Mutations in a nanobody modelled against a Bacillales lipocalin-like protein

The surface covered by the binder consisted mainly of β-strands, together with a helix near the N-terminus and a little adjoining loop, and it mixed aromatic and aliphatic side chains with polar ones. It belonged to a lipocalin-like domain-containing protein from Bacillales, and the sequence used may represent a single domain. The binder was a nanobody (VHH).

Target sequence: MSNLKEQLIGTWALVNYQDEDENGNIFYPLGKDATGFIMYNPDGYMSAQLMQQGRSAYVSGDLHTGTKDEMAEAAHGYVAYSGKYELDEENSTVYHTMEVSMNPT

Starting nanobody: DVQLVESGGGSVQAGGSLRLSCAASGRGHLGLRAAWFRQAPGKEREFVVAIIWNSGTASYADSVKGRFTISVDNAKDTVYLQMNSLKPEDTAVYYCAARALSLNFLKIKEYWGLGTQVTVSS

Folding the sequences together gives this model.
Amino acid sequence: MSNLKEQLIGTWALVNYQDEDENGNIFYPLGKDATGFIMYNPDGYMSAQLMQQGRSAYVSGDLHTGTKDEMAEAAHGYVAYSGKYELDEENSTVYHTMEVSMNPT
Amino acid sequence: DVQLVESGGGSVQAGGSLRLSCAASGRGHLGLRAAWFRQAPGKEREFVVAIIWNSGTASYADSVKGRFTISVDNAKDTVYLQMNSLKPEDTAVYYCAARALSLNFLKIKEYWGLGTQVTVSS
């Protein structure tokens, strides 16, 4: 029936974003109520956006007009990137190439 | 790994209602689809309903259409199955299943709960 790519295509909603430090302690990189999506297109591109709830709105109400501190808080609580993806069907693994990213790495 | 825990099963008279819950937990992951299956004694496991996590689009087995409703609560990482107008034929162990993408390894996996018993008396 379905190949793994057909099952990958579409929008995946964040259910849980927790991680584990080197001592085994659970932590939440974007808080316990983080939300987000990863989208996979048939044309070989993906986009991911994950965010912390409750980040302060810019006082100006304009997305381009935040203070330095407001922009730092907004960025700290957000992961966003897009690019190509490749699917290793044998190992059920997806590889992402970050062609554009909010997070310089 | 992701863990799925069902709850809300129990005994009810025919015509009654039950609401099942399936809570997802574990390391960072994203869900694409959740589903409920059921297995009556001596029978094979059968599909009941599936839902696409983000859109809420649901697909029901003919035997439960109009009586069962699936929904997702993203804030609680929980899938619900509202079962109305229950019949003795609905008696079974109900299993939650999900297809998830692990954020740590970007692996696609299927997960199953241990099941919750539903008993409908005539």

Nothing was measured in the laboratory: all structures and effects were computed. Residues are numbered sequentially along each chain, not by an antibody scheme. Each mutant was built on, and compared with, the best design up to that point, called the parent sequence.

(1) The binder carrying L101K, in CDR3, was predicted to underperform the parent sequence in binding the target. The mutation exchanged a hydrophobic side chain for a flexible, positively charged one. Neither the starting nanobody nor the mutant could be placed on the target with confidence, so no contacts were available to explain the difference. L101 was retained.

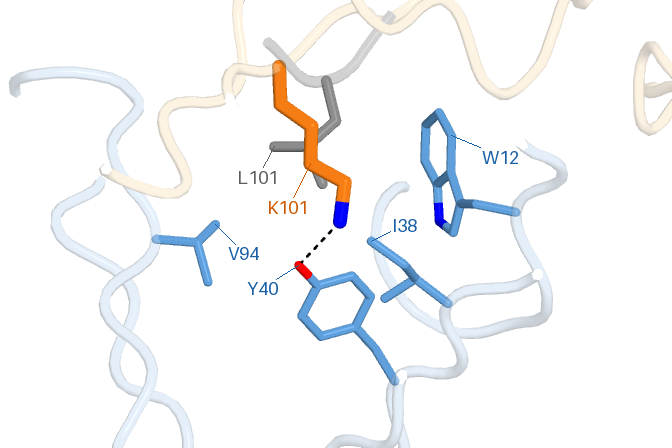
L101K with target W12, I38, Y40 and V94, showing the old side chain in gray, the new one in orange and target residues in blue. In every panel, a dashed line is a polar contact in that particular model; some don't hold up in repeat predictions, and the text doesn't count them.

(2) In comparison to the parent sequence, the binder carrying W53R, in CDR2, showed a gain in predicted affinity. A confident binding pose emerged, in which binder R53 lay against W12 on a target strand. Arginine can pair favorably with an aromatic ring, which may have helped, although the original tryptophan had no reliable contacts for comparison. This mutant became the parent sequence.

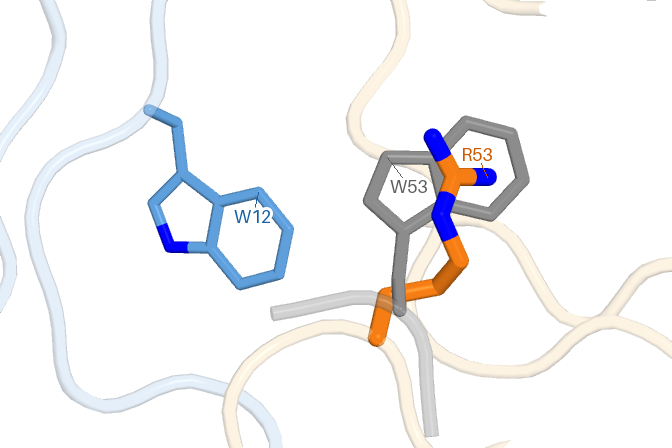
W53R with target W12, the old binder superimposed on the new pose.

(3) The computed effect of K107Y, in CDR3, was to reduce binding greatly relative to the parent sequence. Binder K107 had formed a hydrogen bond with target T93, whereas the tyrosine mutant had no reliable placement. A rigid ring may have been unable to reproduce the polar contact made by the flexible lysine. The mutation was discarded.

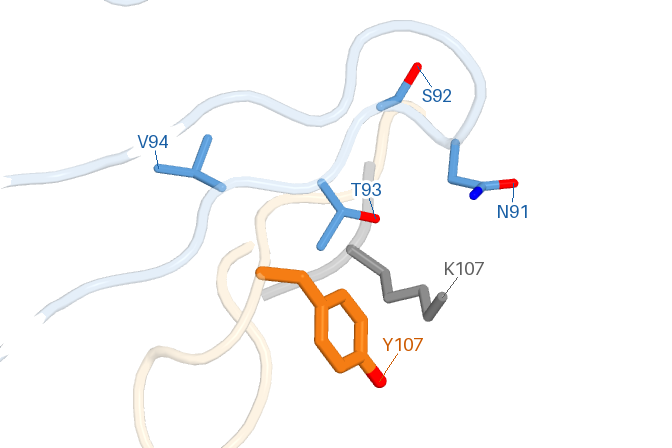
K107Y with target N91, S92, T93 and V94.

(4) After G26S, in CDR1, the predicted affinity was far lower than that of the parent sequence. Binder G26 had only grazed target N16 and Q18, yet with serine the complex was no longer confidently modelled. Such light contact did not explain so large a loss. Glycine may have allowed a backbone conformation or a close approach that a side chain would hinder, and it was kept.

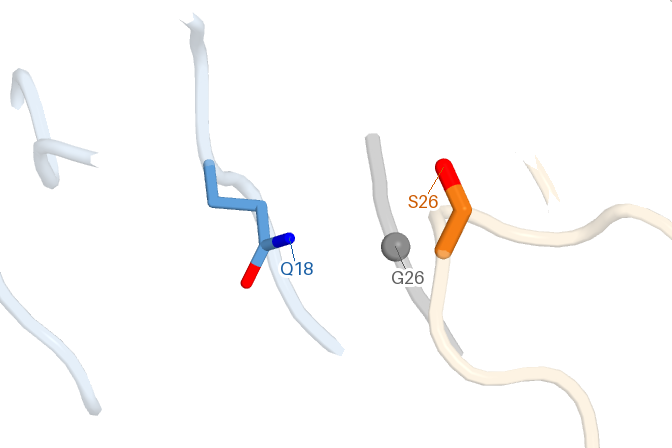
G26S with target Q18, the mutant superimposed on the earlier design's pose.

(5) The binder carrying G26N+L103Y, in CDR1 and CDR3 respectively, was predicted to fall far short of the parent sequence. Binder G26 had been in marginal contact with target N16 and Q18, as had binder L103 with target L14 and I38. The mutant, bulkier at both sites, gave no dependable pose. The result was compatible with a need for glycine at position 26, but the two mutations could not be assessed separately. Neither was carried forward.

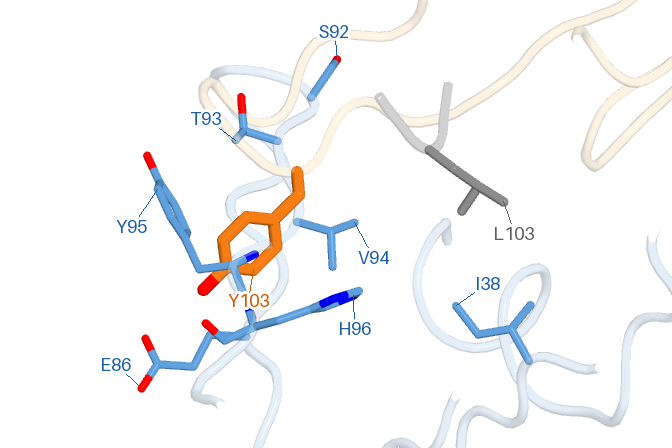
L103Y with target I38, V94, H96 and nearby residues, the mutant superimposed on the earlier design's pose.

(6) Compared with the parent sequence, the CDR1 mutant R27N showed a loss of predicted affinity. Binder R27 had formed salt bridges with target D19 and E20 and had rested against E20. With asparagine, the position of the nanobody became uncertain. The shorter side chain probably could not reach this acidic patch, although length and charge had changed together. R27 was retained.

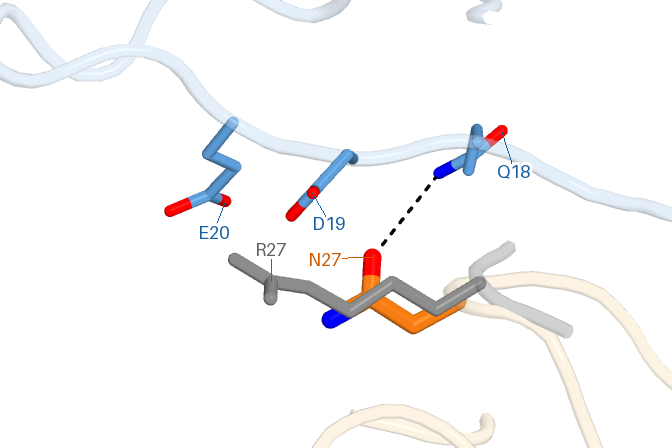
R27N with target Q18, D19 and E20.

(7) Relative to the parent sequence, L106M in CDR3 did essentially nothing to modelled binding. Both leucine and methionine packed against target V94 and H96 and made a main-chain hydrogen bond with V94. Elsewhere, binder R53 lost its contact with target W12 at no evident net cost. The site appeared to accept either hydrophobic side chain of similar size, and the parent sequence kept L106.

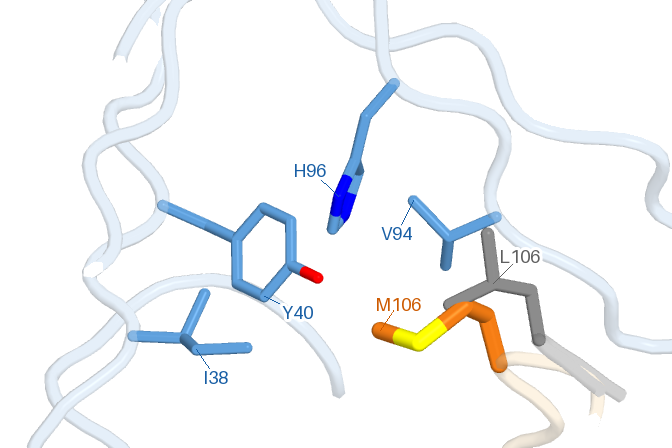
L106M with target I38, Y40, V94 and H96.

(8) After H29F+N54V, in CDR1 and CDR2 respectively, the predicted affinity was far higher than that of the parent sequence. Binder H29 had made no persistent contact, whereas F29 packed against target V15 and N16 and bonded to their backbone through its own. Binder N54 had hydrogen-bonded to the backbone of target E6, Q7 and I9 and had leaned on Q7 and W12. V54 instead sat against target T11, A13 and F37, a largely nonpolar strand surface suited to valine. The pose shifted as well: binder G26 and R27 gained backbone hydrogen bonds to target N16 and Q18, respectively, and binder L30 reached target A13. Meanwhile binder L32, I52 and R53 lost their respective contacts with target L8, Q7 and W12. Closer pairing of CDR1 with the target strand plausibly underlay the gain, but neither mutation could be credited alone. Both entered the parent sequence.

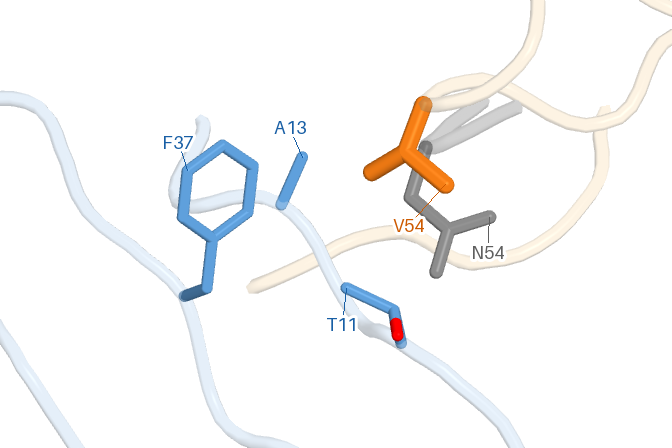
N54V with target T11, A13 and F37, the old binder superimposed on the new pose.

(9) The binder carrying G31I, in CDR1, was predicted to outperform the parent sequence. The main-chain hydrogen bond between this position and target A13 persisted, and isoleucine added packing against target V15. β-Branched residues favor extended backbones, so the new side chain may have supported the strand pairing while covering hydrophobic surface. G31I was carried forward.

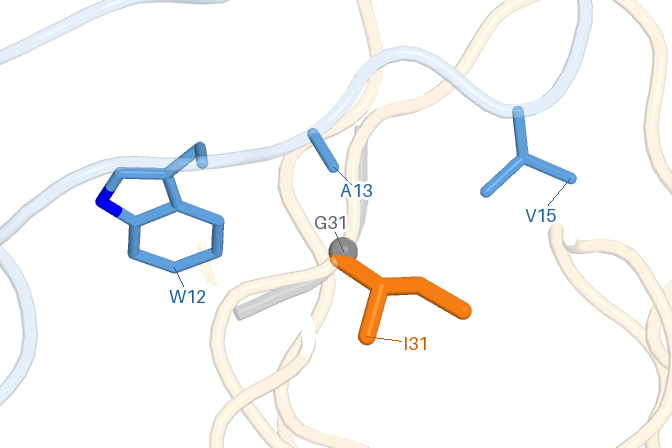
G31I with target W12, A13 and V15.

(10) In comparison to the parent sequence, the binder carrying F29S+R99N, in CDR1 and CDR3 respectively, showed a large loss of predicted affinity. Binder S29 preserved the backbone hydrogen bonds with target V15 and N16 but not the packing that the ring had supplied. Binder R99 had bonded to the backbone of target Q7 and lain against Q7 and W12, whereas N99 only hydrogen-bonded to Q7. Binder R27 also lost its backbone bond with target Q18, and binder V54 and I108 parted from target A13 and L8, respectively. New contacts of binder L30 with target F37 and binder L103 with target L50 did not compensate. The smaller side chains probably left the interface less well packed, though their separate contributions were unresolved. Both mutations were discarded.

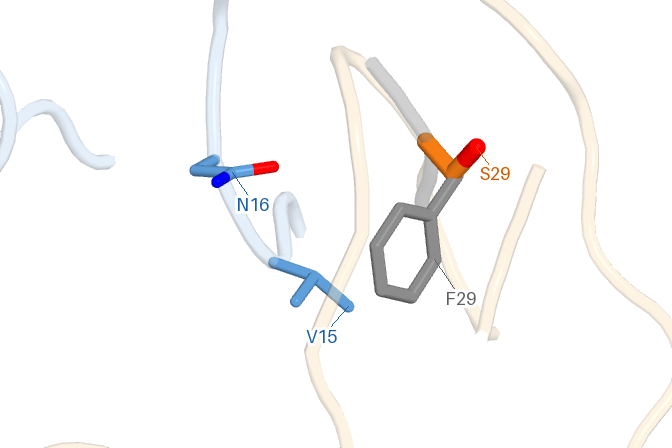
F29S with target V15 and N16.

(11) The CDR1 mutation R27Y had essentially no effect on computed binding relative to the parent sequence. Tyrosine maintained the backbone hydrogen bonds to target N16 and Q18 and the packing against Q18. It replaced the salt bridge to target E20 with a hydrogen bond and spread across target D19, E20 and I26. Together with the R27N result, obtained in the earlier pose, this suggested that reaching E20 mattered more than carrying a positive charge. R27 remained in place.

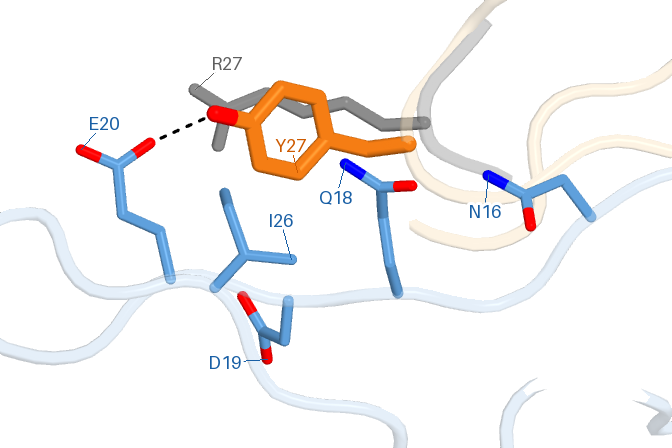
R27Y with target N16, Q18, D19, E20 and I26.

(12) After L101G, in CDR3, the predicted affinity was far below that of the parent sequence. Binder L101 had nestled against the aromatic rings of target W12 and Y40, while glycine made only glancing contact with W12. Removing the side chain probably left this hydrophobic patch uncovered and may have loosened the loop. A preference for nonpolar bulk would also fit the earlier L101K result. Leucine was again retained.

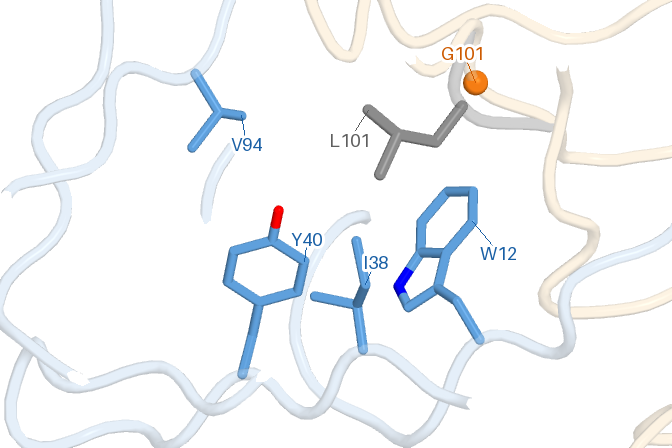
L101G with target W12, I38, Y40 and V94.

(13) The binder carrying L103F, in CDR3, was predicted to bind less well than the parent sequence. Leucine had packed against target Y17, and phenylalanine kept that contact while extending to target I38 and L50. The contacts therefore did not explain the loss, although the larger, rigid ring may have fitted less comfortably. The mutation was not adopted.

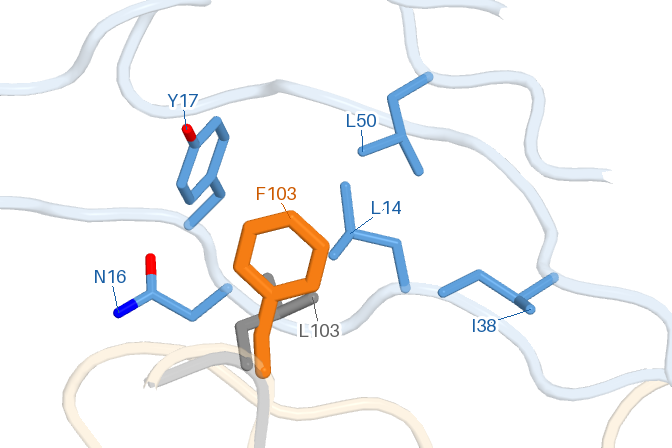
L103F with target L14, N16, Y17, I38 and L50.

(14) Compared with the parent sequence, the CDR1 mutant L30I showed a loss of modelled affinity. Both isomers contacted target W12, A13, L14 and I38, but in the mutant binder L106 no longer packed against target H96. Moving the branch point closer to the backbone may have altered the fit enough to disturb CDR3. L30 was kept.

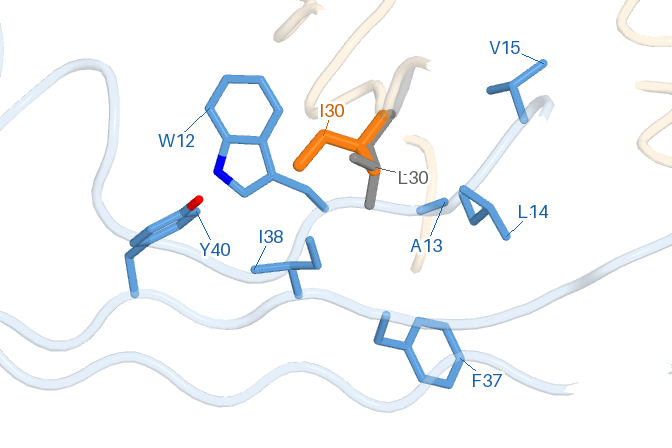
L30I with target W12, A13, L14, V15, F37, I38 and Y40.

(15) The predicted effect of L30F, at the same CDR1 position, was to reduce binding relative to the parent sequence. Phenylalanine retained the contacts with target W12, A13, L14 and I38 and also reached target L50, but the adjacent binder residue F29 lost its packing against target N16. As with L30I, a contact elsewhere suffered, suggesting that this site depended on shape as well as hydrophobicity. The parent sequence was unchanged.

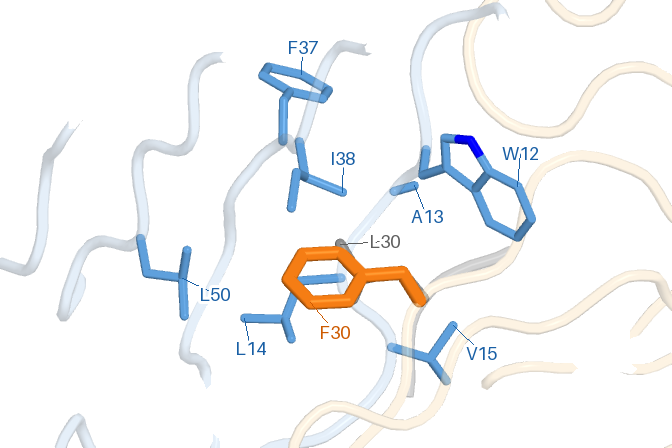
L30F with target W12, A13, L14, V15, F37, I38 and L50.

(16) After L30I+A34M, both in CDR1, the predicted affinity was lower than that of the parent sequence. Binder I30 again touched the same target residues as leucine, and binder L106 again lost contact with target H96. Binder position 34 had no lasting contact with the target as either alanine or methionine. Because L30I alone had behaved similarly, it was the likely cause, and A34M offered no evident rescue. Neither mutation was kept.

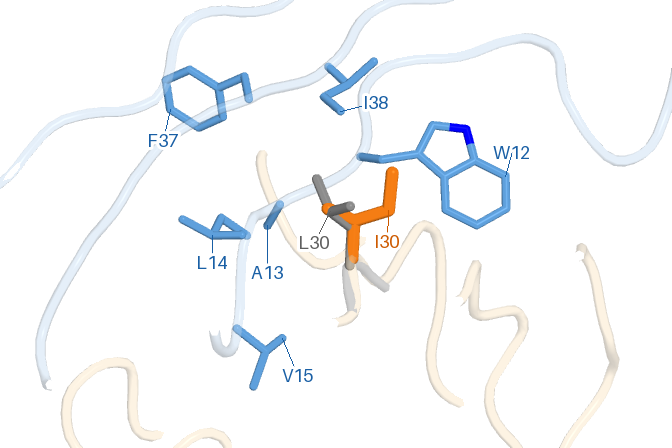
L30I with target W12, A13, L14, V15, F37 and I38.

The best design overall was mutant 9, which carried H29F+G31I+W53R+N54V relative to the start. Its interface was modelled with confidence, and it was predicted to bind far better than the starting nanobody.

Final nanobody: DVQLVESGGGSVQAGGSLRLSCAASGRGFLILRAAWFRQAPGKEREFVVAIIRVSGTASYADSVKGRFTISVDNAKDTVYLQMNSLKPEDTAVYYCAARALSLNFLKIKEYWGLGTQVTVSS

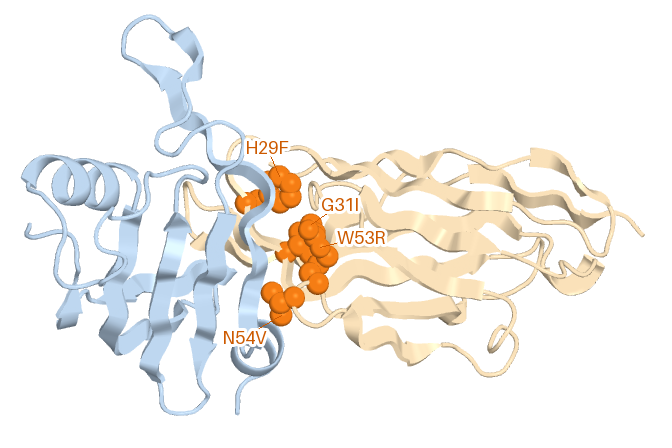
The whole final complex, with the target in pale blue, the binder in pale orange and the side chains that differ from the start as orange spheres.

Taken together, the predictions favored a binder that paired its backbone with two stretches of target strand. In CDR1, binder G26, R27, F29 and I31 hydrogen-bonded along target A13, V15, N16 and Q18. In CDR3, binder L106 and I108 paired with target V94 and S92, respectively.

Around these bonds, the predictions favored well-fitted hydrophobic side chains. These included leucine at binder position 30 against target W12, A13, L14 and I38, isoleucine at 31 against target V15, leucine at 101 against target W12 and Y40, and leucine at 103 against target Y17. Leucine or methionine served at 106, while F29 and V54 were favored as a pair. Binder L32, on target G10 and W12, and I108, on target L4 and L8, added packing but were never varied.

Among the other binder positions, the predictions favored glycine at 26, a side chain long enough to reach target E20 at 27 (arginine or tyrosine), and lysine over tyrosine at 107. Binder R99 spanned target Q7 and W12 but was never mutated alone, and R53 helped early although it made no steady contact in the final complex. The changes to avoid, by these predictions, were adding a side chain at 26, shortening 27, shrinking 29 and 99 together, placing lysine or glycine at 101, and replacing leucine with isoleucine at 30 or with phenylalanine at 30 or 103, even where the new residue touched more of the target.